Engineer: The target is a DUF4351 domain-containing protein from Thiotrichaceae: MILSPVYEKSRNQAMLQGHIEERYSVVENLLKLRFGIDEALSQLIEPLVQMPREESLQLLMQCSREELLAQFEQT

The starting antibody Fv is: VH: EVQLVESGGGLVQPGGSLRLSCAASGFNVRYFKIHWVRQAPGKGLEWLGEIFAYNGRTDYADSVKGRFTISADTSKNTAYLQMNSLRAEDTAVYYCARFIVTRQMLALAYWGQGTLVTVSS VL: DIQMTQSPSSLSASVGDRVTITCRASQDISRYLAWYQQKPGKAPKLLIYSASTLQSGVPSRFSGSGSGTDFTLTISSLQPEDFATYYCQQLYSLPFTFGQGTKVEIK

Predicted starting complex, target first:
Amino acid sequence: MILSPVYEKSRNQAMLQGHIEERYSVVENLLKLRFGIDEALSQLIEPLVQMPREESLQLLMQCSREELLAQFEQT
Amino acid sequence: EVQLVESGGGLVQPGGSLRLSCAASGFNVRYFKIHWVRQAPGKGLEWLGEIFAYNGRTDYADSVKGRFTISADTSKNTAYLQMNSLRAEDTAVYYCARFIVTRQMLALAYWGQGTLVTVSS
Amino acid sequence: DIQMTQSPSSLSASVGDRVTITCRASQDISRYLAWYQQKPGKAPKLLIYSASTLQSGVPSRFSGSGSGTDFTLTISSLQPEDFATYYCQQLYSLPFTFGQGTKVEIK
């Protein structure tokens, strides 16, 4: 079954909006639980929310505080 | 301080090509979506497309799909707009902007100052 | 695509006037609407996001309201620096379309 362009756009819309508010809360809570959140870690919430869910969860669960900060270091 | 600076605008003939740059500072372009928006002289704003450099995903407005390509070089912290098969109606000031996502915000909060592209026959 | 229609296309007003600009979406966009101000030769500046929330540093005379399809930007007491063009943008679905703009001119 091939989805129409309109259906695909509508599906993307719903996923984006529903996930952003929930994703922000999940990321913030995981940072708090693992490390206690501070200014440096709070700046990572936005980029973590914008990446694929599975990858952000792997980073949040497997990285140390310092590894996580290094991952987002500006080049 | 978050900054975006467009460059690469100029005069080009119809059918020609031009590559615009969006140099970012104060954030890592890999982890934030960059959008391109243009404005023809005396006209309104037109959204052109976006890139998420982390995974390379792009999306385009129908008006430029197939002719324009958005890319990024994370080692230079820069996004690009490659414009091919240019037409007179592509004459505009081209802006890049950073898409902001917070618990309550979806918006283009940071904009470059724009670069002028003139396509003249 | 979601079409965004602003009204009016232009208006003339005096300093101190209350100014109202409307923006209508062709479908329900919830609260995912932003308002921008643009002065000649300058990039757009974010004024309001999520339909009604004021961006940091924006004067309190600006306010936004609406949800669904109908949205309003209000300037309660127009100042000389408010003569500009105003755009709405929906951020509900790609492509993230703008309204055609409303030019606010000095009377």

Where does it sit?

Analyst: The heavy chain covers target Glu46 to Glu55 and Gln71 to Thr75, and reaches Ile20, Tyr24 and Glu28. The light chain meets target Lys9, Gln13, Gln17 and Glu21. Numbering is sequential along each chain. All structures and binding effects here are computed estimates, untested by experiment.

Engineer: What do heavy Y54H and light Y32F do?

Analyst: Predicted binding is weaker. In the template, heavy Tyr54 lies against target Met51 and Pro52 and hydrogen-bonds to Glu55, while light Tyr32 bonds to target Glu21. Removing either hydroxyl could matter, but no reliable pose emerges.

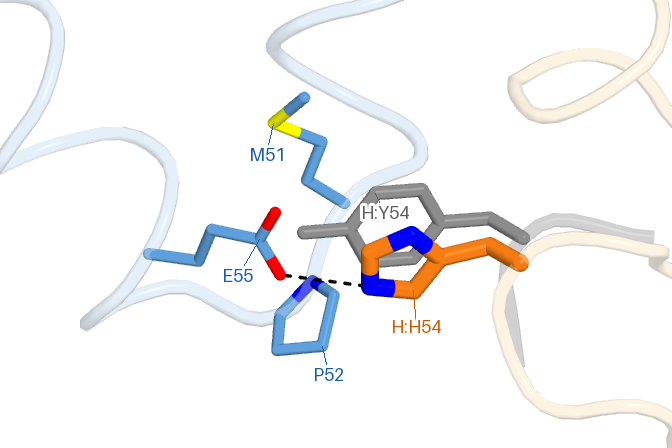
Heavy Y54H near target Met51, Pro52 and Glu55, with the old side chain gray, the new orange and the target blue. The close-ups each come from a single predicted structure, whose polar contacts are dashed; the text follows the consensus of the predictions, so the two can differ.

Engineer: And heavy F99L?

Analyst: It is predicted to be neutral. Either side chain only grazes target Glu46 and Gln50, so the template stays.

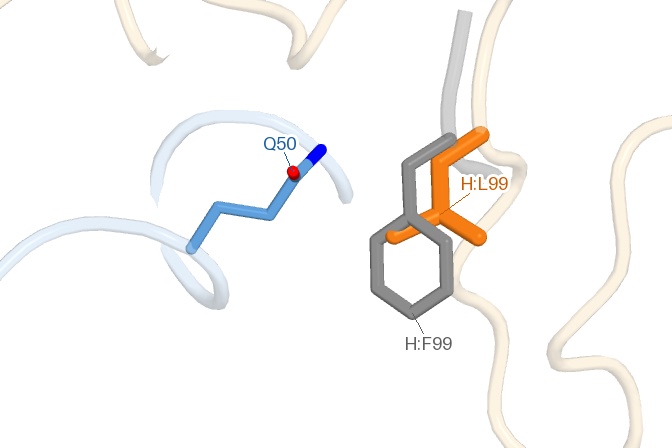
Heavy F99L near target Gln50.

Engineer: What about heavy T102S?

Analyst: Predicted binding is reduced, and the pose is uncertain. The threonine only brushes target Tyr24, so contacts do not explain this.

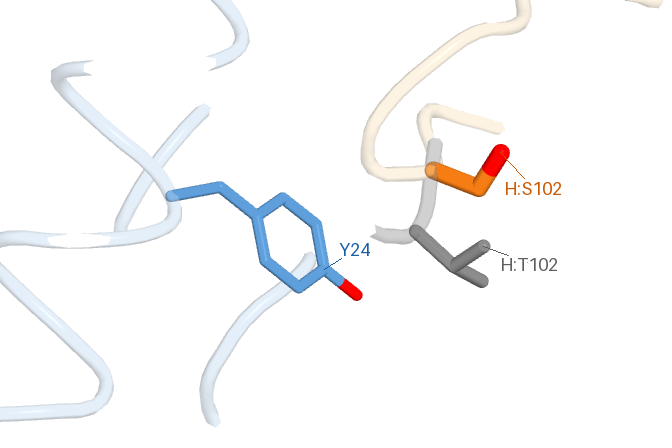
Heavy T102S near target Tyr24.

Engineer: Light Y92F?

Analyst: This mutation is predicted to destabilize the complex. The tyrosine rests on target Gln17 and bonds to it through its backbone. Phenylalanine could do both, and without a dependable pose the cause is unclear.

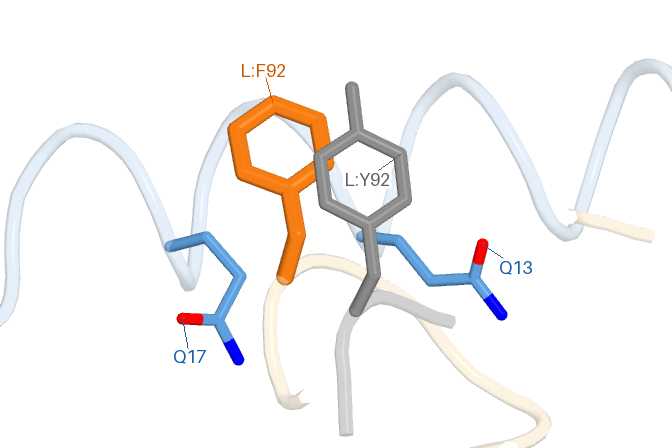
Light Y92F near target Gln13 and Gln17.

Engineer: How about heavy F52Y with heavy L106W?

Analyst: Predicted binding is stronger, and this design becomes the template. Heavy Phe52 lies against target Gln50 and Met51; tyrosine adds hydrogen bonds to both backbones. Heavy Trp106 only skims target Gln13, Gln17 and Ile20, whereas leucine packs against Ile20. The new hydroxyl plausibly helps, though neither mutation is isolated.

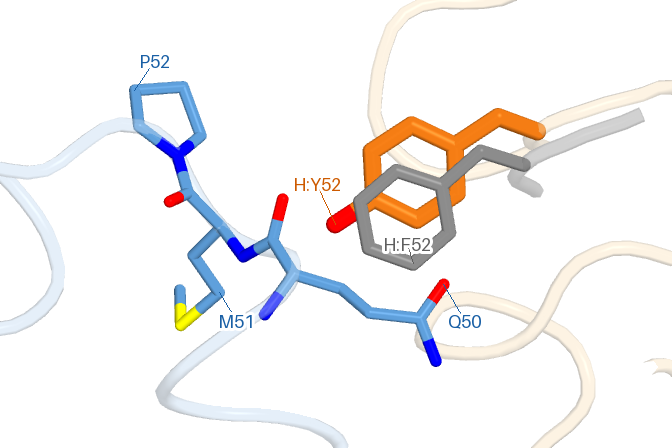
Heavy F52Y near target Gln50, Met51 and Pro52.

Engineer: What happens with heavy Y52E?

Analyst: It is predicted to be strongly deleterious, with no trustworthy pose. Glutamate lacks the ring that covers target Gln50 and cannot donate hydrogen bonds to backbone carbonyls, which may explain it.

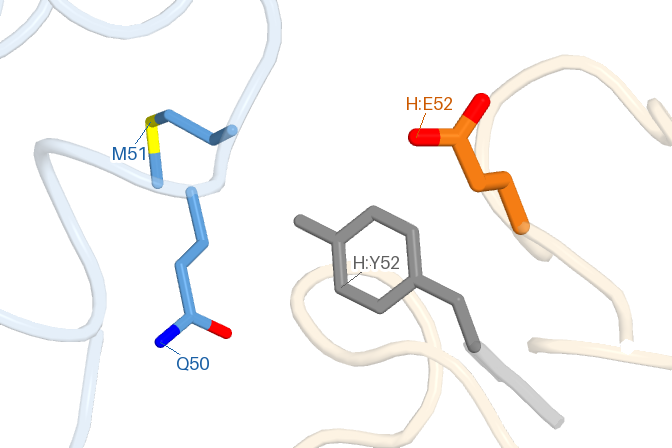
Heavy Y52E near target Gln50 and Met51.

Engineer: Heavy K33Y and Y52F, plus light Y92W?

Analyst: Predicted binding is much weaker. The design removes heavy Tyr52's hydroxyl and replaces light Tyr92, which now bonds to target Asn12. Heavy Lys33 hardly reaches target Gln50. The model cannot place this variant reliably, and the three effects are inseparable.

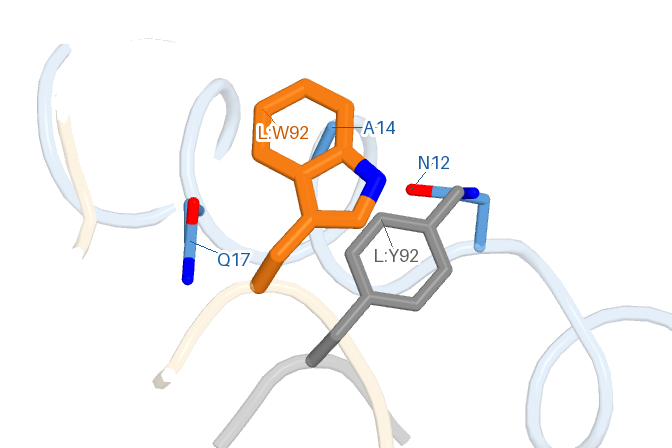
Light Y92W near target Asn12, Ala14 and Gln17.

Engineer: And heavy Y52L with light Y92R and F96S?

Analyst: Together they are predicted to destabilize the complex greatly, leaving the pose unresolved. Three rings go: two hydrogen-bonding tyrosines and light Phe96, which grazes target Gln13. Any of them could contribute.

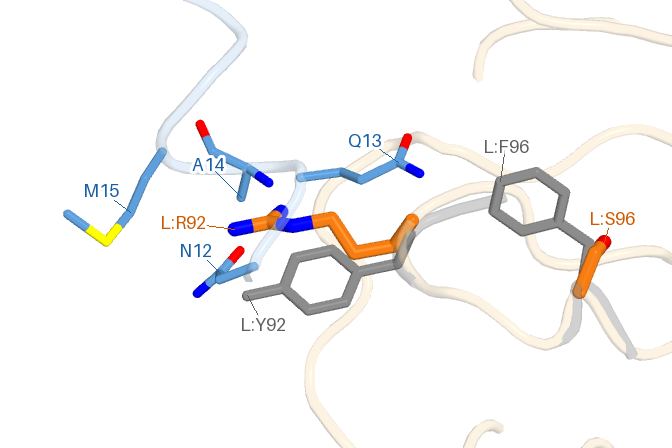
Light Y92R and F96S laid onto the earlier design's pose, near target Asn12, Gln13, Ala14 and Met15.

Engineer: What does heavy F99G do?

Analyst: Predicted binding is improved, so the mutation joins the template. Both residues scarcely meet target Glu46, but light Leu91 gains a backbone hydrogen bond to target Gln17. Since leucine at heavy 99 is neutral, glycine's tiny size or flexibility may let the loops settle differently.

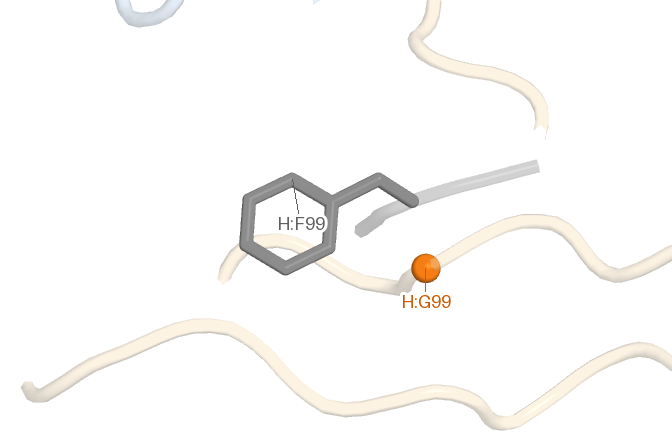
Heavy F99G, with no target residue close enough to draw.

Engineer: Heavy F27M with light Y32F and Y92H?

Analyst: The combination is predicted to be deleterious. Heavy 27 keeps its backbone bond to target Gln74, light 32 still leans on target Gln17, and light 92 remains peripheral. These contacts offer no clear explanation.

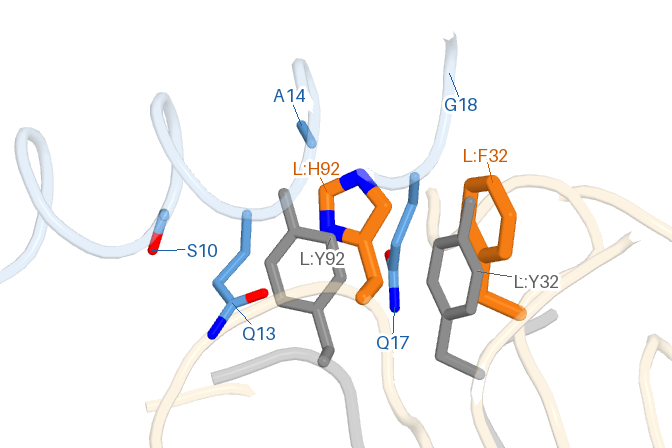
Light Y92H and Y32F near target Ser10, Gln13, Ala14, Gln17 and Gly18.

Engineer: What about heavy V101Y?

Analyst: Predicted binding is sharply reduced. Valine nestles among target Ile20, Glu46, Val49 and Gln50; tyrosine keeps only the backbone bond to Glu46. Heavy Arg98 loses its salt bridge to target Glu46, and heavy Tyr31 its bond to target Gln71. The ring is probably too bulky.

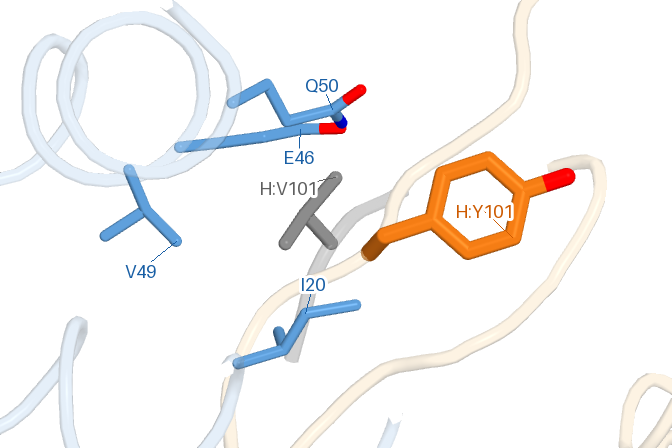
Heavy V101Y near target Ile20, Glu46, Val49 and Gln50.

Engineer: And heavy R57Y?

Analyst: Predicted binding is essentially unchanged. Arginine makes no lasting contact, and tyrosine's new contact with target Ser10 apparently adds little. The template keeps arginine.

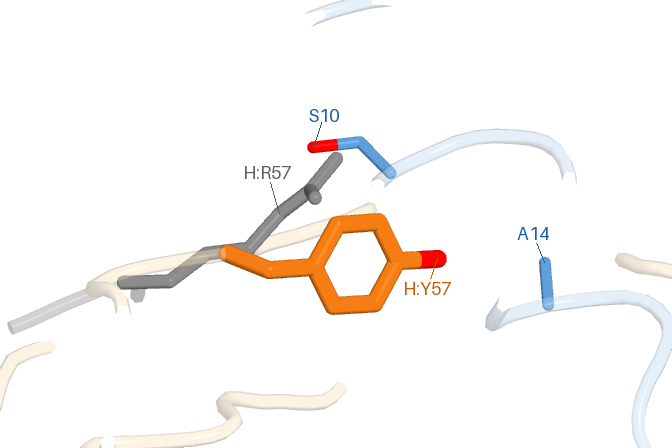
Heavy R57Y near target Ser10 and Ala14.

Engineer: How do heavy K33Y and R57Y fare with light F96Y?

Analyst: Predicted binding is much stronger, making this the template. Three residues with little or no contact become tyrosines, offering both rings and hydroxyls. Heavy Tyr33 bonds to target Arg11's backbone and contacts Asn12, Gln13 and Gln50. Heavy Tyr57 rests on target Asn12, and light Tyr96 on target Ala14, bonding to its backbone. Heavy His35 and Trp106 also gain bonds to target Gln13. R57Y alone is neutral, so the gain presumably needs one or both partners.

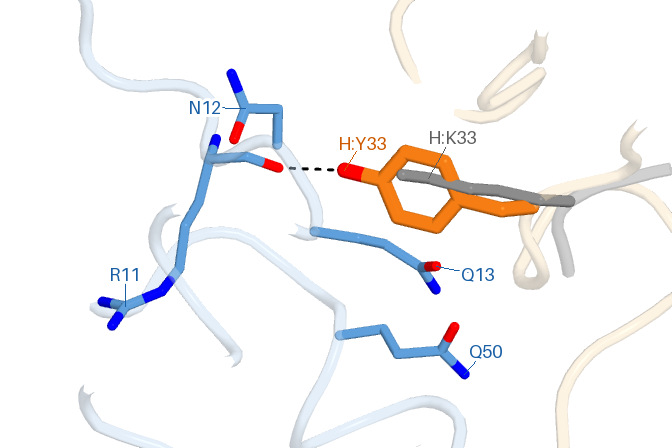
Heavy K33Y near target Arg11, Asn12, Gln13 and Gln50.

Engineer: Heavy E50N with heavy V101Y?

Analyst: The pair is predicted to be highly deleterious. Heavy 50 loses its faint contact with target Gln13. Heavy Tyr101 retains valine's contacts this time, but heavy Tyr33 and His35 lose their hydrogen bonds to target Arg11 and Gln13. Bulk at 101 may again disturb other contacts, although E50N could contribute.

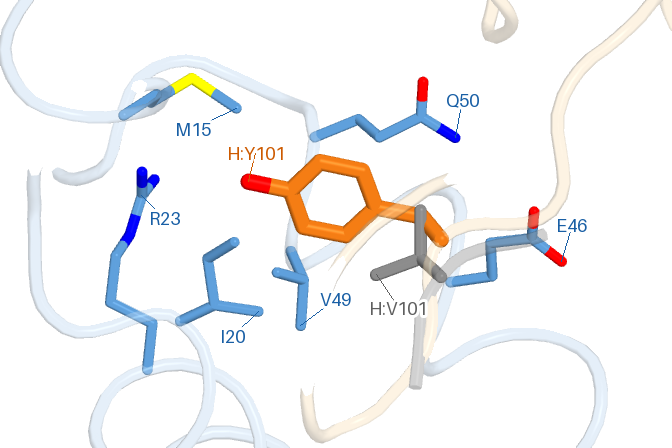
Heavy V101Y near target Met15, Ile20, Arg23, Glu46, Val49 and Gln50.

Engineer: What about heavy Y31L and N55S?

Analyst: Predicted binding is far weaker, with no convincing pose. Heavy Tyr31 fits against target Pro47, Met51, Gln71 and Phe72 and hydrogen-bonds to Gln71, whereas heavy Asn55 just brushes target Pro52. Losing the tyrosine is the likelier cause.

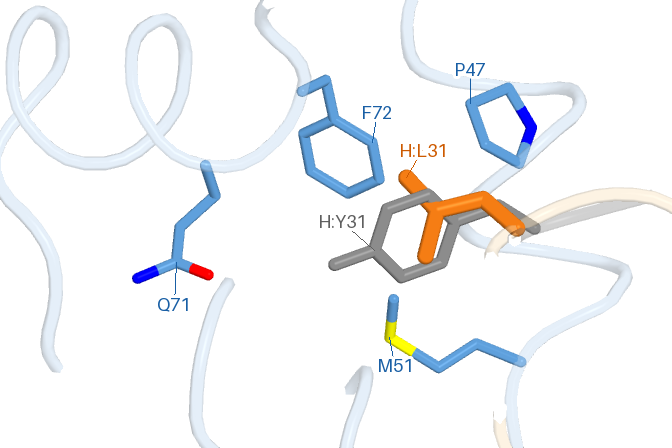
Heavy Y31L near target Pro47, Met51, Gln71 and Phe72.

Engineer: Heavy E50D and Y52P?

Analyst: They are predicted to destabilize the complex severely, and its arrangement is uncertain. Heavy Glu50 only skims target Gln13. Proline cannot reproduce heavy Tyr52's bond to target Met51's backbone and might distort the loop.

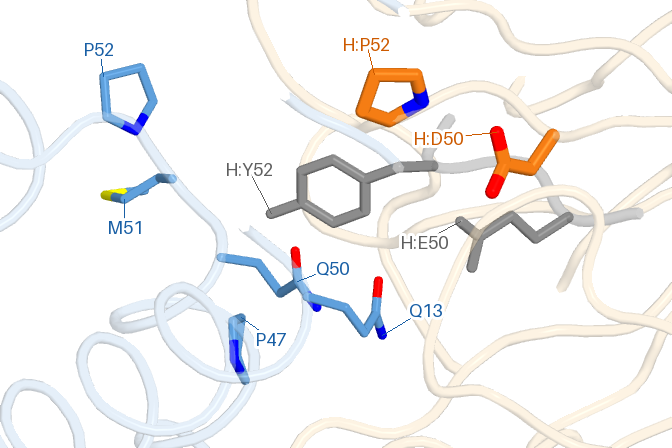
Heavy Y52P and E50D near target Gln13, Pro47, Gln50, Met51 and Pro52.

Engineer: And heavy Y31L, V101A and M105I?

Analyst: Predicted binding is greatly reduced, without a reliable pose. Besides removing heavy Tyr31's ring, the design shrinks the snug heavy Val101 and replaces heavy Met105, which lies against target Gln17. Poorer packing is plausible at any of them.

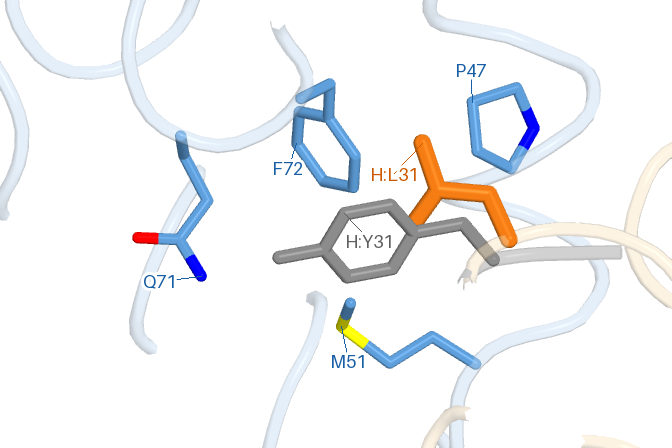
Heavy Y31L laid onto the earlier design's pose, near target Pro47, Met51, Gln71 and Phe72.

Engineer: What of heavy G26Y, H35Y and W106N?

Analyst: Predicted binding is much weaker, and the model finds no credible placement. In the template, heavy Gly26's backbone bonds to target Gln74, heavy His35 bonds to target Gln13, and heavy Trp106 covers and bonds to target Gln13 and Gln17. Crowding at 26 or 35, or losing the large indole, could be responsible.

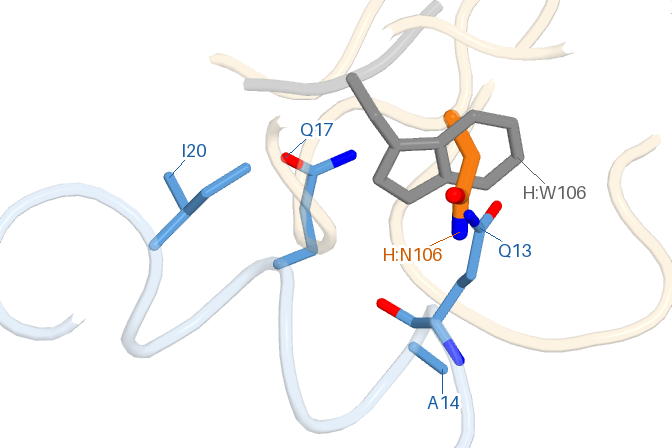
Heavy W106N laid onto the earlier design's pose, near target Gln13, Ala14, Gln17 and Ile20.

Engineer: Which design is best overall?

Analyst: The one with heavy K33Y, F52Y, R57Y, F99G and L106W plus light F96Y. Its predicted binding is far stronger than the start's, with a confidently modeled interface: VH: EVQLVESGGGLVQPGGSLRLSCAASGFNVRYFYIHWVRQAPGKGLEWLGEIYAYNGYTDYADSVKGRFTISADTSKNTAYLQMNSLRAEDTAVYYCARGIVTRQMWALAYWGQGTLVTVSS VL: DIQMTQSPSSLSASVGDRVTITCRASQDISRYLAWYQQKPGKAPKLLIYSASTLQSGVPSRFSGSGSGTDFTLTISSLQPEDFATYYCQQLYSLPYTFGQGTKVEIK

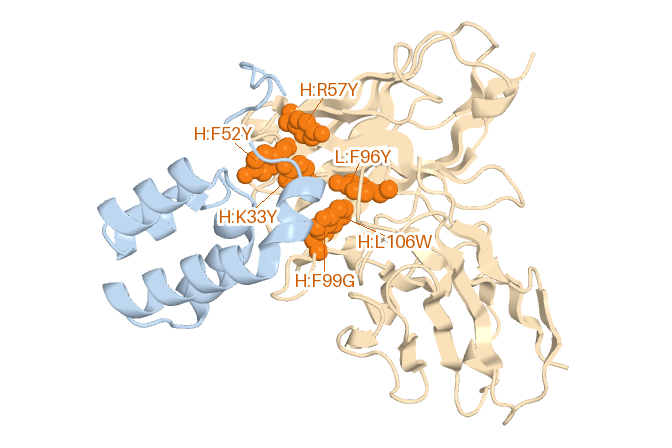
The final complex, with the target pale blue, the binder pale orange and side chains differing from the start as orange spheres.

Engineer: So what does this target want?

Analyst: The predictions favor aromatics that can also donate hydrogen bonds, often to the target's backbone. Heavy Tyr31, Tyr52 and Tyr54 serve the target surface around Met51, Glu55 and Gln71. Heavy Tyr33, His35 and Trp106, with light Tyr32 and Tyr96, engage target Arg11 to Gln17. Heavy Arg98 and Arg103 supply positive charge for target Glu46 and Glu28. Heavy 101 suits a compact hydrophobic valine, and heavy 99 suits glycine.

They disfavor tyrosine at heavy 101, glutamate at heavy 52, and even the conservative heavy T102S and light Y92F, at least in the starting design. Designs replacing heavy Tyr31 or Tyr54 also fare worse, though always alongside other mutations.